Reshaping a nanobody against a Roadblock/LAMTOR2 protein

The target was a Roadblock/LAMTOR2 domain-containing protein from Burkholderiales: MDELMQRLIDECRMQDAVAMATLDNGMHVFAYPLPDQRTLLALGVGPDAALTAVELLERRAADLRDAADWLPSMFNDGSLYLLRRLKAEEEEGGEALAMQLELAMELLN

The starting binder was a 123-residue nanobody: QVQLVESGGGVVQPGRSLRLSCAASGFTVSDYSMGWYRQAPGKQRELVASIFPILGLTNYADSVKGRFTISRDNSKNTMYLQMNSLKPEDTAVYYCARQEGRIWTLNGDYGYWGQGTQVTVSS

Predicted complex (target, then binder):
């Protein structure tokens, strides 16, 4: 579990505001505050990444049962993101969050 | 070592335009939140515009919205502030700045600063 990811979620909850970071592998992450102390987590790659939207959708479709709650999005700058409304156990970090992050990173790699 | 160097300031008449540049070294401009601040004589330093590494997000002070545009050019590792329709109230020293830590929020503080460039708007 990346300590930075837990700090990001914690900062978002404490500030009740978007918190952002760039990971060491170059992926971008933000946490957006939702009602009831919940968090929308977004993990993505910038517009210069080799991954295409078609490839991302194909990868997600191939594992849709596990990946369905990671919603694909392309933003105005051409970046590609997977968005997830964190479940209660994932807000606390630990193994549940780590498993979801591994899945999302595999889809974006 | 993080360094930020502003340029492009000067004396101009109201209604004219200037473009400020902030050349960065020691980091990649696209990886961090950065901003332009200004300080007029006798006033506190205030945020003018911010640009973020994620989603192409920008933010502007109400007093400059629609007139100023923040941008960056990753190939030159440089951030810009395009200032159009300049007013005497825009007279200030302009500073570029970068976020201090690994995590940034919209209310976050900046920890690295340039030396500043003077902009004077007078008739």
């Amino acid at each position: 579990m990346d300590e930075l990811m837990q700090r990001l979620i914690d900062e978002c909850r404490m500030q009740d505001a978007v918190a952002m970071a760039t990971l060491d592998n170059g992926m971008h992450v933000f946490a957006y505050p939702l009602p009831d102390q919940r968090t929308l987590l977004a993990l993505g790659v910038g517009p210069d990444a080799a991954l295409t939207a078609v490839e991302l959708l194909e990868r997600r479709a191939a594992d849709l049962r596990d990946a369905a709650d990671w919603l694909p999005s392309m933003f105005n700058d051409g970046s590609l993101y997977l968005l997830r409304r964190l479940k209660a156990e994932e807000e606390e970090g630990g193994e549940a969050l780590a498993m979801q992050l591994e899945l999302a990173m595999e889809l974006l790699n | 070592q993080v360094q930020l160097v502003e340029s492009g300031g000067g004396v101009v008449q109201p209604g004219r335009s200037l473009r400020l540049s902030c050349a960065a070294s020691g980091f990649t401009v696209s990886d961090y939140s950065m901003g332009w601040y200004r300080q007029a004589p006798g006033k506190q330093r205030e945020l003018v515009a911010s640009i973020f590494p994620i989603l192409g997000l920008t933010n502007y002070a109400d007093s400059v919205k629609g007139r100023f545009t923040i941008s960056r050019d990753n190939s030159k590792n440089t951030m810009y502030l395009q200032m159009n329709s300049l007013k005497p109230e825009d007279t200030a020293v302009y500073y570029c700045a970068r976020q201090e830590g690994r995590i940034w929020t919209l209310n976050g503080d900046y920890g690295y600063w340039g030396q500043g460039t003077q902009v004077t708007v007078s008739s």

Every structure and binding effect here was inferred by computation, not observed. Numbering runs sequentially along each chain, without an antibody scheme.

The site spanned a target helix and a largely hydrophobic set of strands. From the binder's CDR3, Ile103 lay against the helix at Leu4, Arg7, Leu8 and Glu11, while Trp104 made a backbone-to-backbone hydrogen bond with target Met20. From CDR2, Ile54 and Leu55 covered the strands around target Phe30. This design was the first parent, meaning the best design so far.

The first mutant combined three binder swaps, glycine 56 to arginine, arginine 102 to methionine and isoleucine 103 to glutamine, and predicted binding fell sharply. Arg102 had touched target Leu4, hydrogen-bonded to the Thr22 backbone and formed a salt bridge with Asp24. No reliable pose emerged, but losing those polar links while making position 103 polar may have been costly.

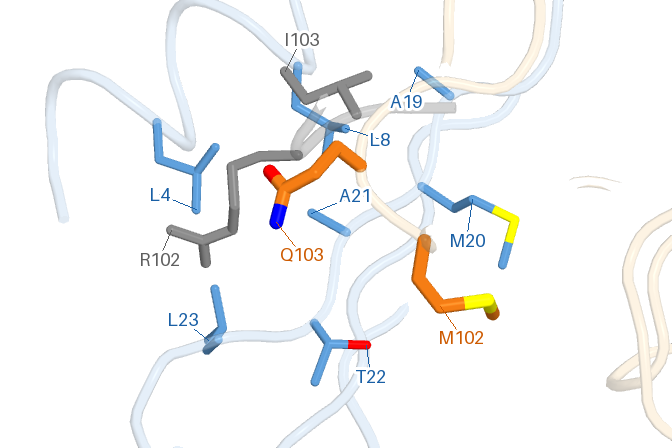
Isoleucine 103 to glutamine and arginine 102 to methionine, with old side chains gray, new ones orange, and target residues including Leu4 and Thr22 blue. The close-ups each come from a single predicted structure, whose polar contacts are dashed; only those that persist from model to model count as bonds in the text.

With serine 33 to leucine, tryptophan 104 to glutamate and threonine 105 to valine, the binder was predicted to underperform the parent. Trp104 had rested on target Met20, and Thr105 on Gln15 and Ala19. The new arrangement was uncertain, though a charge beside nonpolar Met20 seemed a poor match.

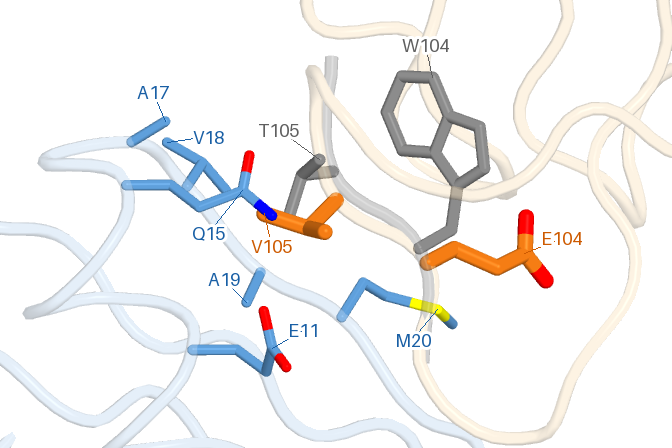
Threonine 105 to valine and tryptophan 104 to glutamate, near target Gln15, Ala19 and Met20.

Given aspartate 31 to serine and leucine 55 to isoleucine, modelled binding appeared diminished. Asp31 had made a backbone hydrogen bond to target Thr22, and Leu55 had nestled among Phe30, Phe75 and Tyr81. Isoleucine's earlier branching might have fitted those rings less well, but there was no dependable structure to check.

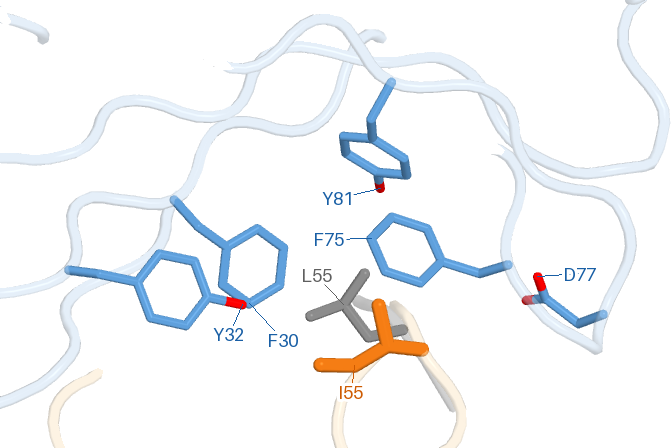
Leucine 55 to isoleucine, near target Phe30, Phe75 and Tyr81.

Arginine 102 to lysine with isoleucine 103 to phenylalanine was predicted to weaken binding greatly. The mutant could not be placed with confidence. Lysine kept the charge but offered fewer hydrogen bonds, and phenylalanine may have crowded the target helix.

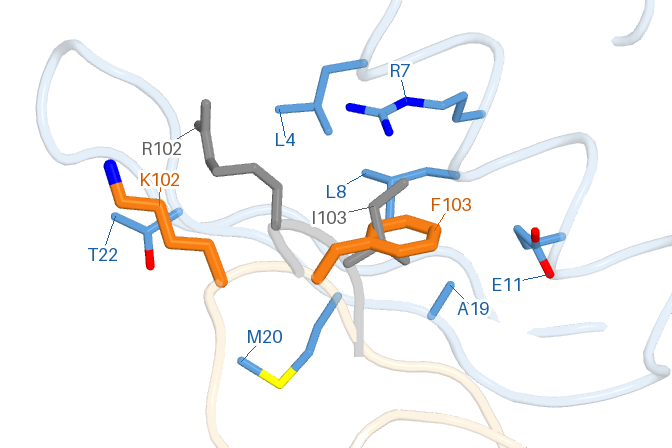
Isoleucine 103 to phenylalanine and arginine 102 to lysine, near target Leu4, Arg7 and Leu8.

With proline 53 to leucine and isoleucine 103 to valine in place, the binder was expected to bind far worse. Pro53 had only grazed target Thr22 and His28, so its ring may have mattered for loop shape. The new contacts were unresolved.

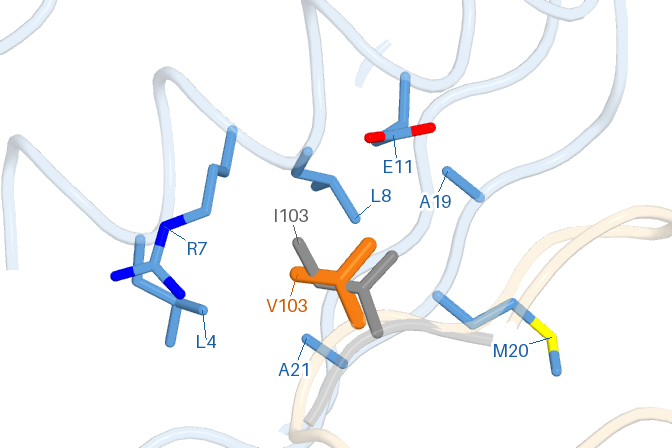
Isoleucine 103 to valine, near target Leu4, Leu8 and Glu11.

For arginine 102 to serine with isoleucine 103 to leucine, the prediction was a loss of affinity. Ser102 bonded to target Thr22 backbone to backbone but lacked the Asp24 salt bridge, and Leu103 reached only Leu4 and Arg7. New CDR2 packing on target Val18 apparently did not offset these and other losses.

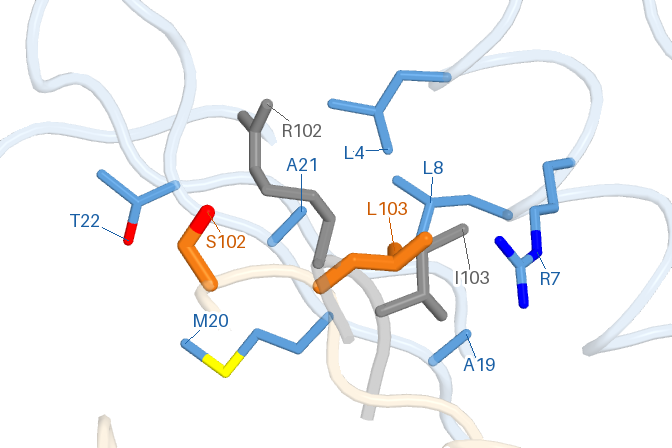
Isoleucine 103 to leucine and arginine 102 to serine, near target Leu4, Arg7 and Thr22.

When leucine 57 to phenylalanine and asparagine 107 to aspartate were applied, computed binding dropped steeply. Leu57 had lacked a steady partner, and Asn107 had merely brushed target Gln15. With no trustworthy new pose, the contacts did not explain the drop.

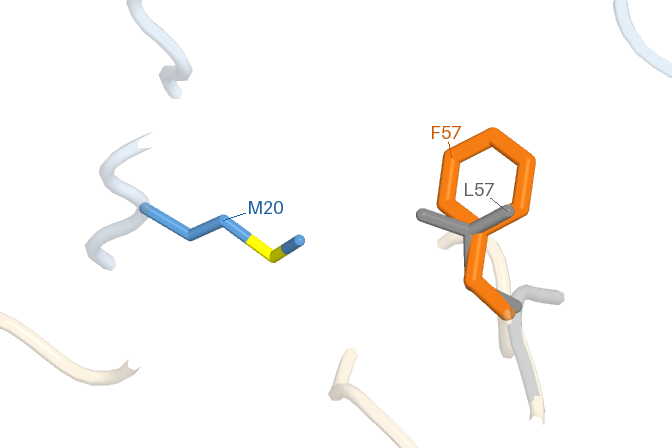
Leucine 57 to phenylalanine, overlaid on the parent's pose, near target Met20.

The mutant carrying aspartate 31 to alanine and isoleucine 103 to aspartate fell far short of the parent in predicted binding. Its placement was uncertain, but a carboxylate would probably have been unwelcome beside the target's helix leucines and acidic Glu11.

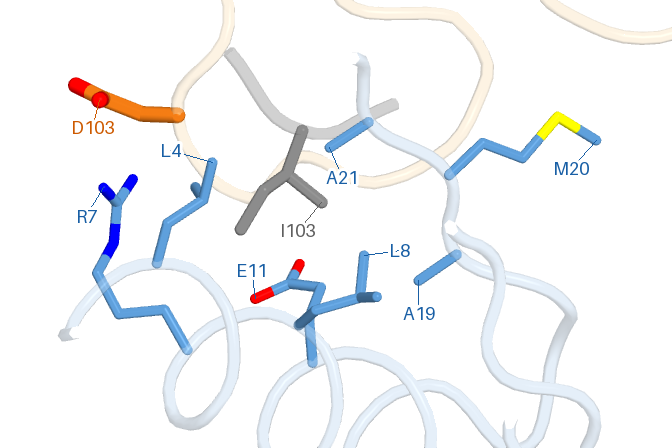
Isoleucine 103 to aspartate, overlaid on the parent's pose, near target Leu4, Leu8 and Glu11.

In the presence of isoleucine 54 to proline and leucine 57 to aspartate, modelled binding appeared much weaker. Ile54 had covered target Met20, His28 and Phe30. No clear pose formed; proline may have bent the loop while aspartate brought charge near a greasy surface.

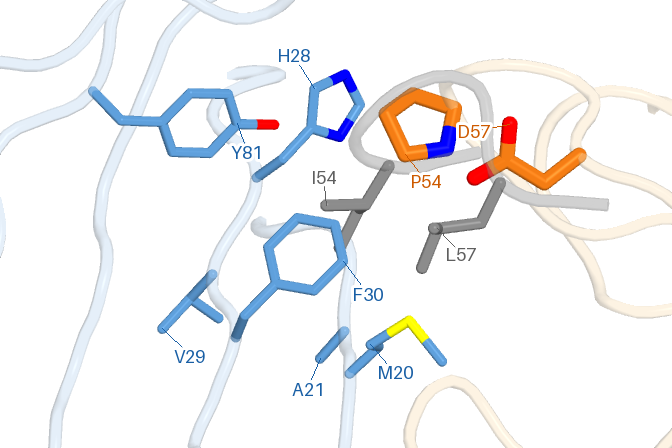
Isoleucine 54 to proline and leucine 57 to aspartate, near target Met20, His28 and Phe30.

Isoleucine 54 to valine, glycine 56 to serine and arginine 102 to tyrosine were together predicted to weaken binding severely. The geometry stayed unsettled, leaving lost glycine flexibility and a bulky ring at 102 as possible causes.

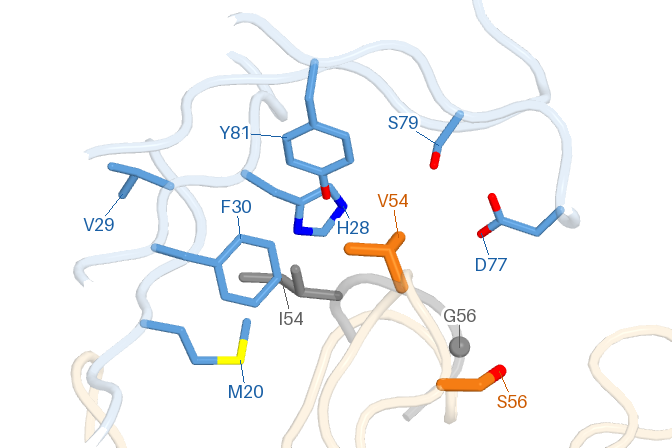
Isoleucine 54 to valine and glycine 56 to serine, near target Phe30, Asp77 and Tyr81.

With aspartate 31 to tyrosine, phenylalanine 52 to aspartate and isoleucine 54 to valine, the binder was expected to bind much worse. Phe52 had sat at the edge of target Met20, where a charge may have been hard to bury, though no credible pose could confirm this.

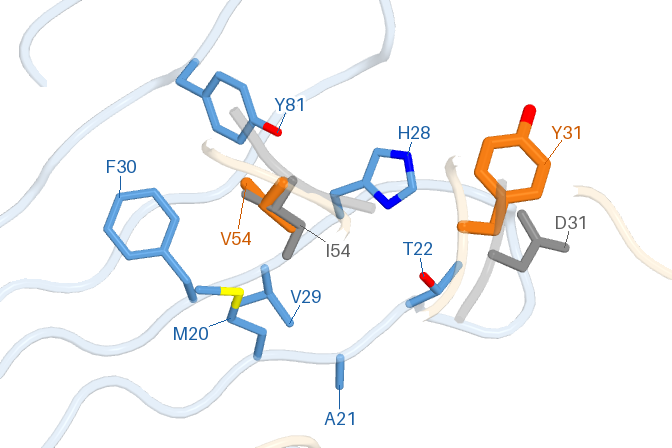
Isoleucine 54 to valine and aspartate 31 to tyrosine, near target Met20, Thr22 and Phe30.

For leucine 55 to phenylalanine, arginine 102 to serine and isoleucine 103 to valine, the prediction was essentially unchanged affinity, so the parent stayed. Phe55 kept the same aromatic partners, Ser102 made only glancing contact, and Val103 held target Arg7, Leu8 and Glu11. The Asp24 salt bridge thus seemed dispensable here, and valine's acceptance at 103 cast suspicion on the earlier swap of Pro53.

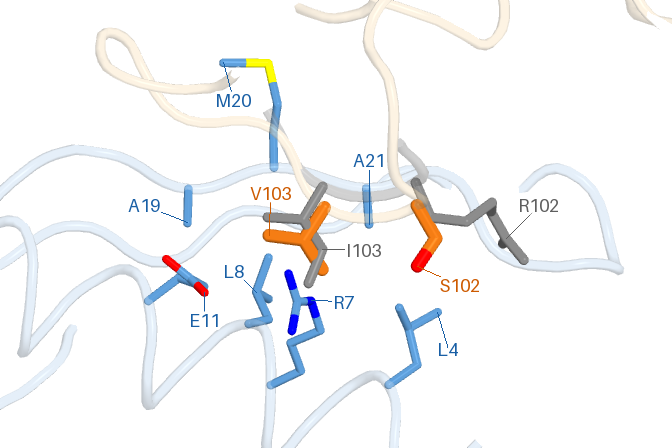
Isoleucine 103 to valine and arginine 102 to serine, near target Arg7, Leu8 and Glu11.

When phenylalanine 52 to leucine and leucine 55 to methionine were applied, predicted binding rose, and this mutant became the parent. Leu52 settled against target Met20, which the ring had only skimmed, and binder Thr105 gained contact with Glu11. Met55 retained just Phe75 of the three target rings. A closer fit at 52 may have helped, but neither swap was tested alone.

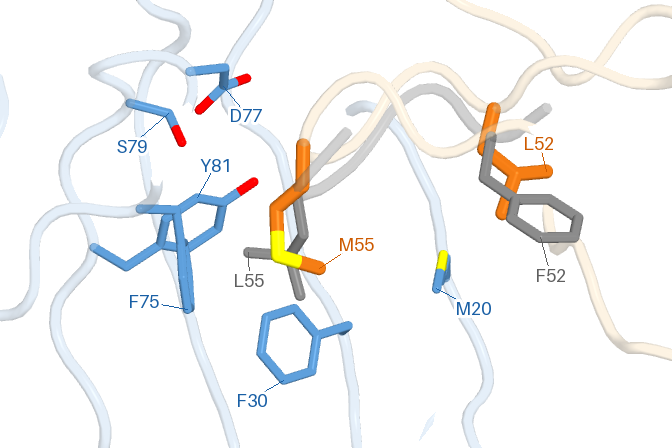
Leucine 55 to methionine and phenylalanine 52 to leucine, near target Met20, Phe30 and Phe75.

The mutant with tryptophan 104 to leucine and threonine 105 to alanine trailed this parent badly in computed binding. Leu104 preserved the backbone bond to target Met20 but no longer packed against it, and Ala105 kept Ala19 while losing Glu11. Binder Asp31 also let go of Thr22. Despite some new contacts elsewhere, tryptophan's broad surface was probably missed.

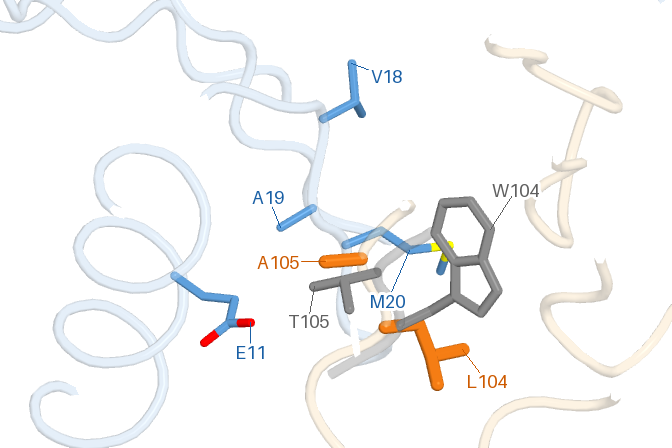
Tryptophan 104 to leucine and threonine 105 to alanine, near target Glu11, Ala19 and Met20.

Given isoleucine 54 to valine, arginine 102 to glutamate and leucine 106 to proline, modelled binding appeared enhanced, and all three were carried forward. Glu102 traded the links to target Thr22 and Asp24 for a salt bridge with Arg7, so the reversed charge found its own partner. Pro106 met target Ala17 and Val18, where leucine had made no lasting contact. Val54 shifted from target Met20, His28 and Phe30 to Tyr81. That valine had also appeared in two much poorer mutants, suggesting that its companions mattered.

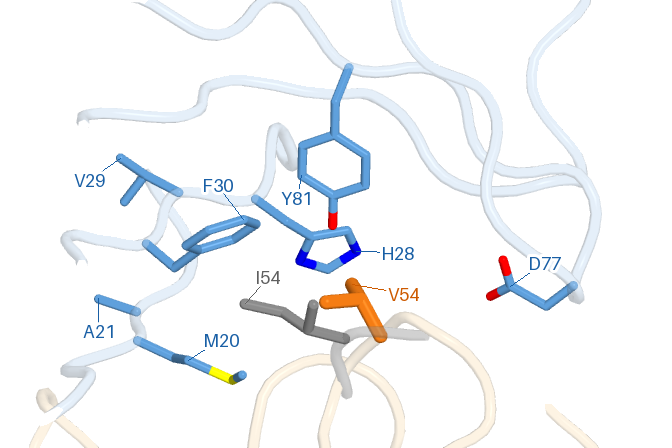
Isoleucine 54 to valine, near target Met20, Phe30 and Tyr81.

Leucine 57 to proline, threonine 105 to alanine and asparagine 107 to phenylalanine were predicted to strengthen binding, giving a new parent. Previously idle, position 57 now lay against target Val18, Phe30 and Tyr32. Phe107 leaned on target Gln15 and made a backbone hydrogen bond to it, Ala105 kept Ala19, and Leu52 spread onto Val18, Ala19 and Phe30. This wider coverage apparently outweighed losing Asp31's hold on Thr22 and Trp104's packing on Met20. Alanine's acceptance at 105 also pointed to the tryptophan swap as the likelier cause of the earlier drop.

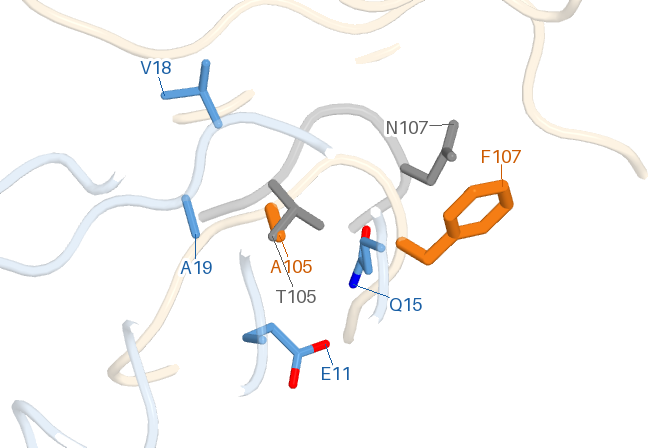
Threonine 105 to alanine and asparagine 107 to phenylalanine, near target Gln15 and Ala19.

With leucine 52 to phenylalanine and methionine 55 to proline in place, the binder was expected to bind worse than the parent. Phe52 added target Met20, Pro55 exchanged Tyr32 for Tyr81, and binder Val54 moved from Phe30 and Tyr81 to Asp77. Giving valine a charged neighbour in place of aromatic ones may have hurt, though the contacts offered no clear explanation.

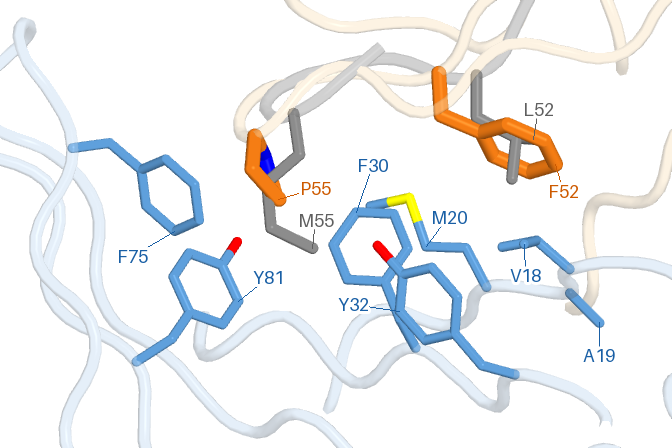
Leucine 52 to phenylalanine and methionine 55 to proline, near target Met20, Phe30 and Tyr81.

For valine 54 to threonine, isoleucine 103 to tryptophan and phenylalanine 107 to serine, the prediction was a large loss of affinity. No convincing pose was found. Tryptophan may have been too large for the target helix, while the other swaps put a hydroxyl beside Phe30 and Tyr81 and removed the ring next to Gln15.

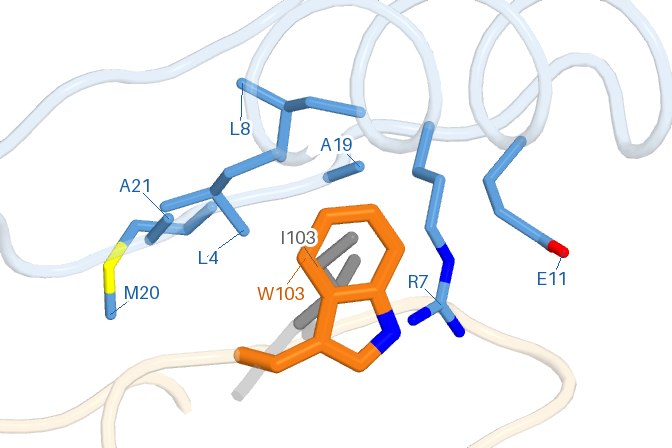
Isoleucine 103 to tryptophan, near target Leu4, Arg7, Leu8 and Glu11.

The best design therefore carried Leu52, Val54, Met55, Pro57, Glu102, Ala105, Pro106 and Phe107. It had a confidently modelled interface and was predicted to bind far better than the start: QVQLVESGGGVVQPGRSLRLSCAASGFTVSDYSMGWYRQAPGKQRELVASILPVMGPTNYADSVKGRFTISRDNSKNTMYLQMNSLKPEDTAVYYCARQEGEIWAPFGDYGYWGQGTQVTVSS

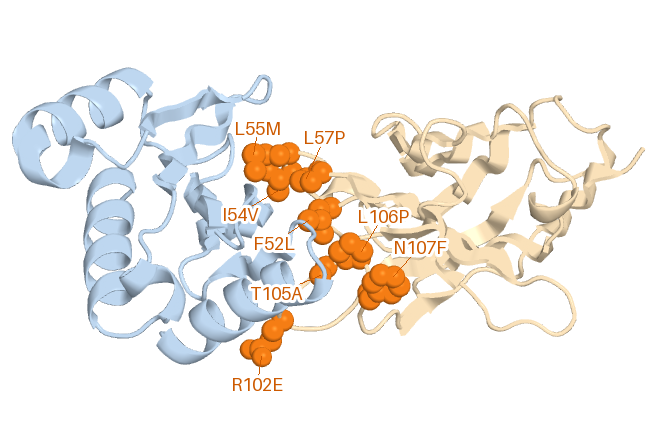
The final complex, with the target pale blue, the binder pale orange and side chains changed from the start as orange spheres.

Overall, the predictions favored a nonpolar CDR2, with Leu52, Pro53, Val54, Met55 and Pro57 covering target Val18 to Met20 and the rings of Phe30, Tyr32, Phe75 and Tyr81. In CDR3, they favored glutamate at 102 facing target Arg7, a compact beta-branched side chain at 103 against the helix, and tryptophan at 104 with its backbone paired to Met20. Small Ala105 and Pro106 then met target Ala19 and Ala17, and aromatic Phe107 met Gln15. The predictions argued against charge at 52, 57 or 104, polar or aromatic residues at 103, and giving up Pro53 or Trp104. Because every swap came with others, each of these preferences remained an inference from combinations.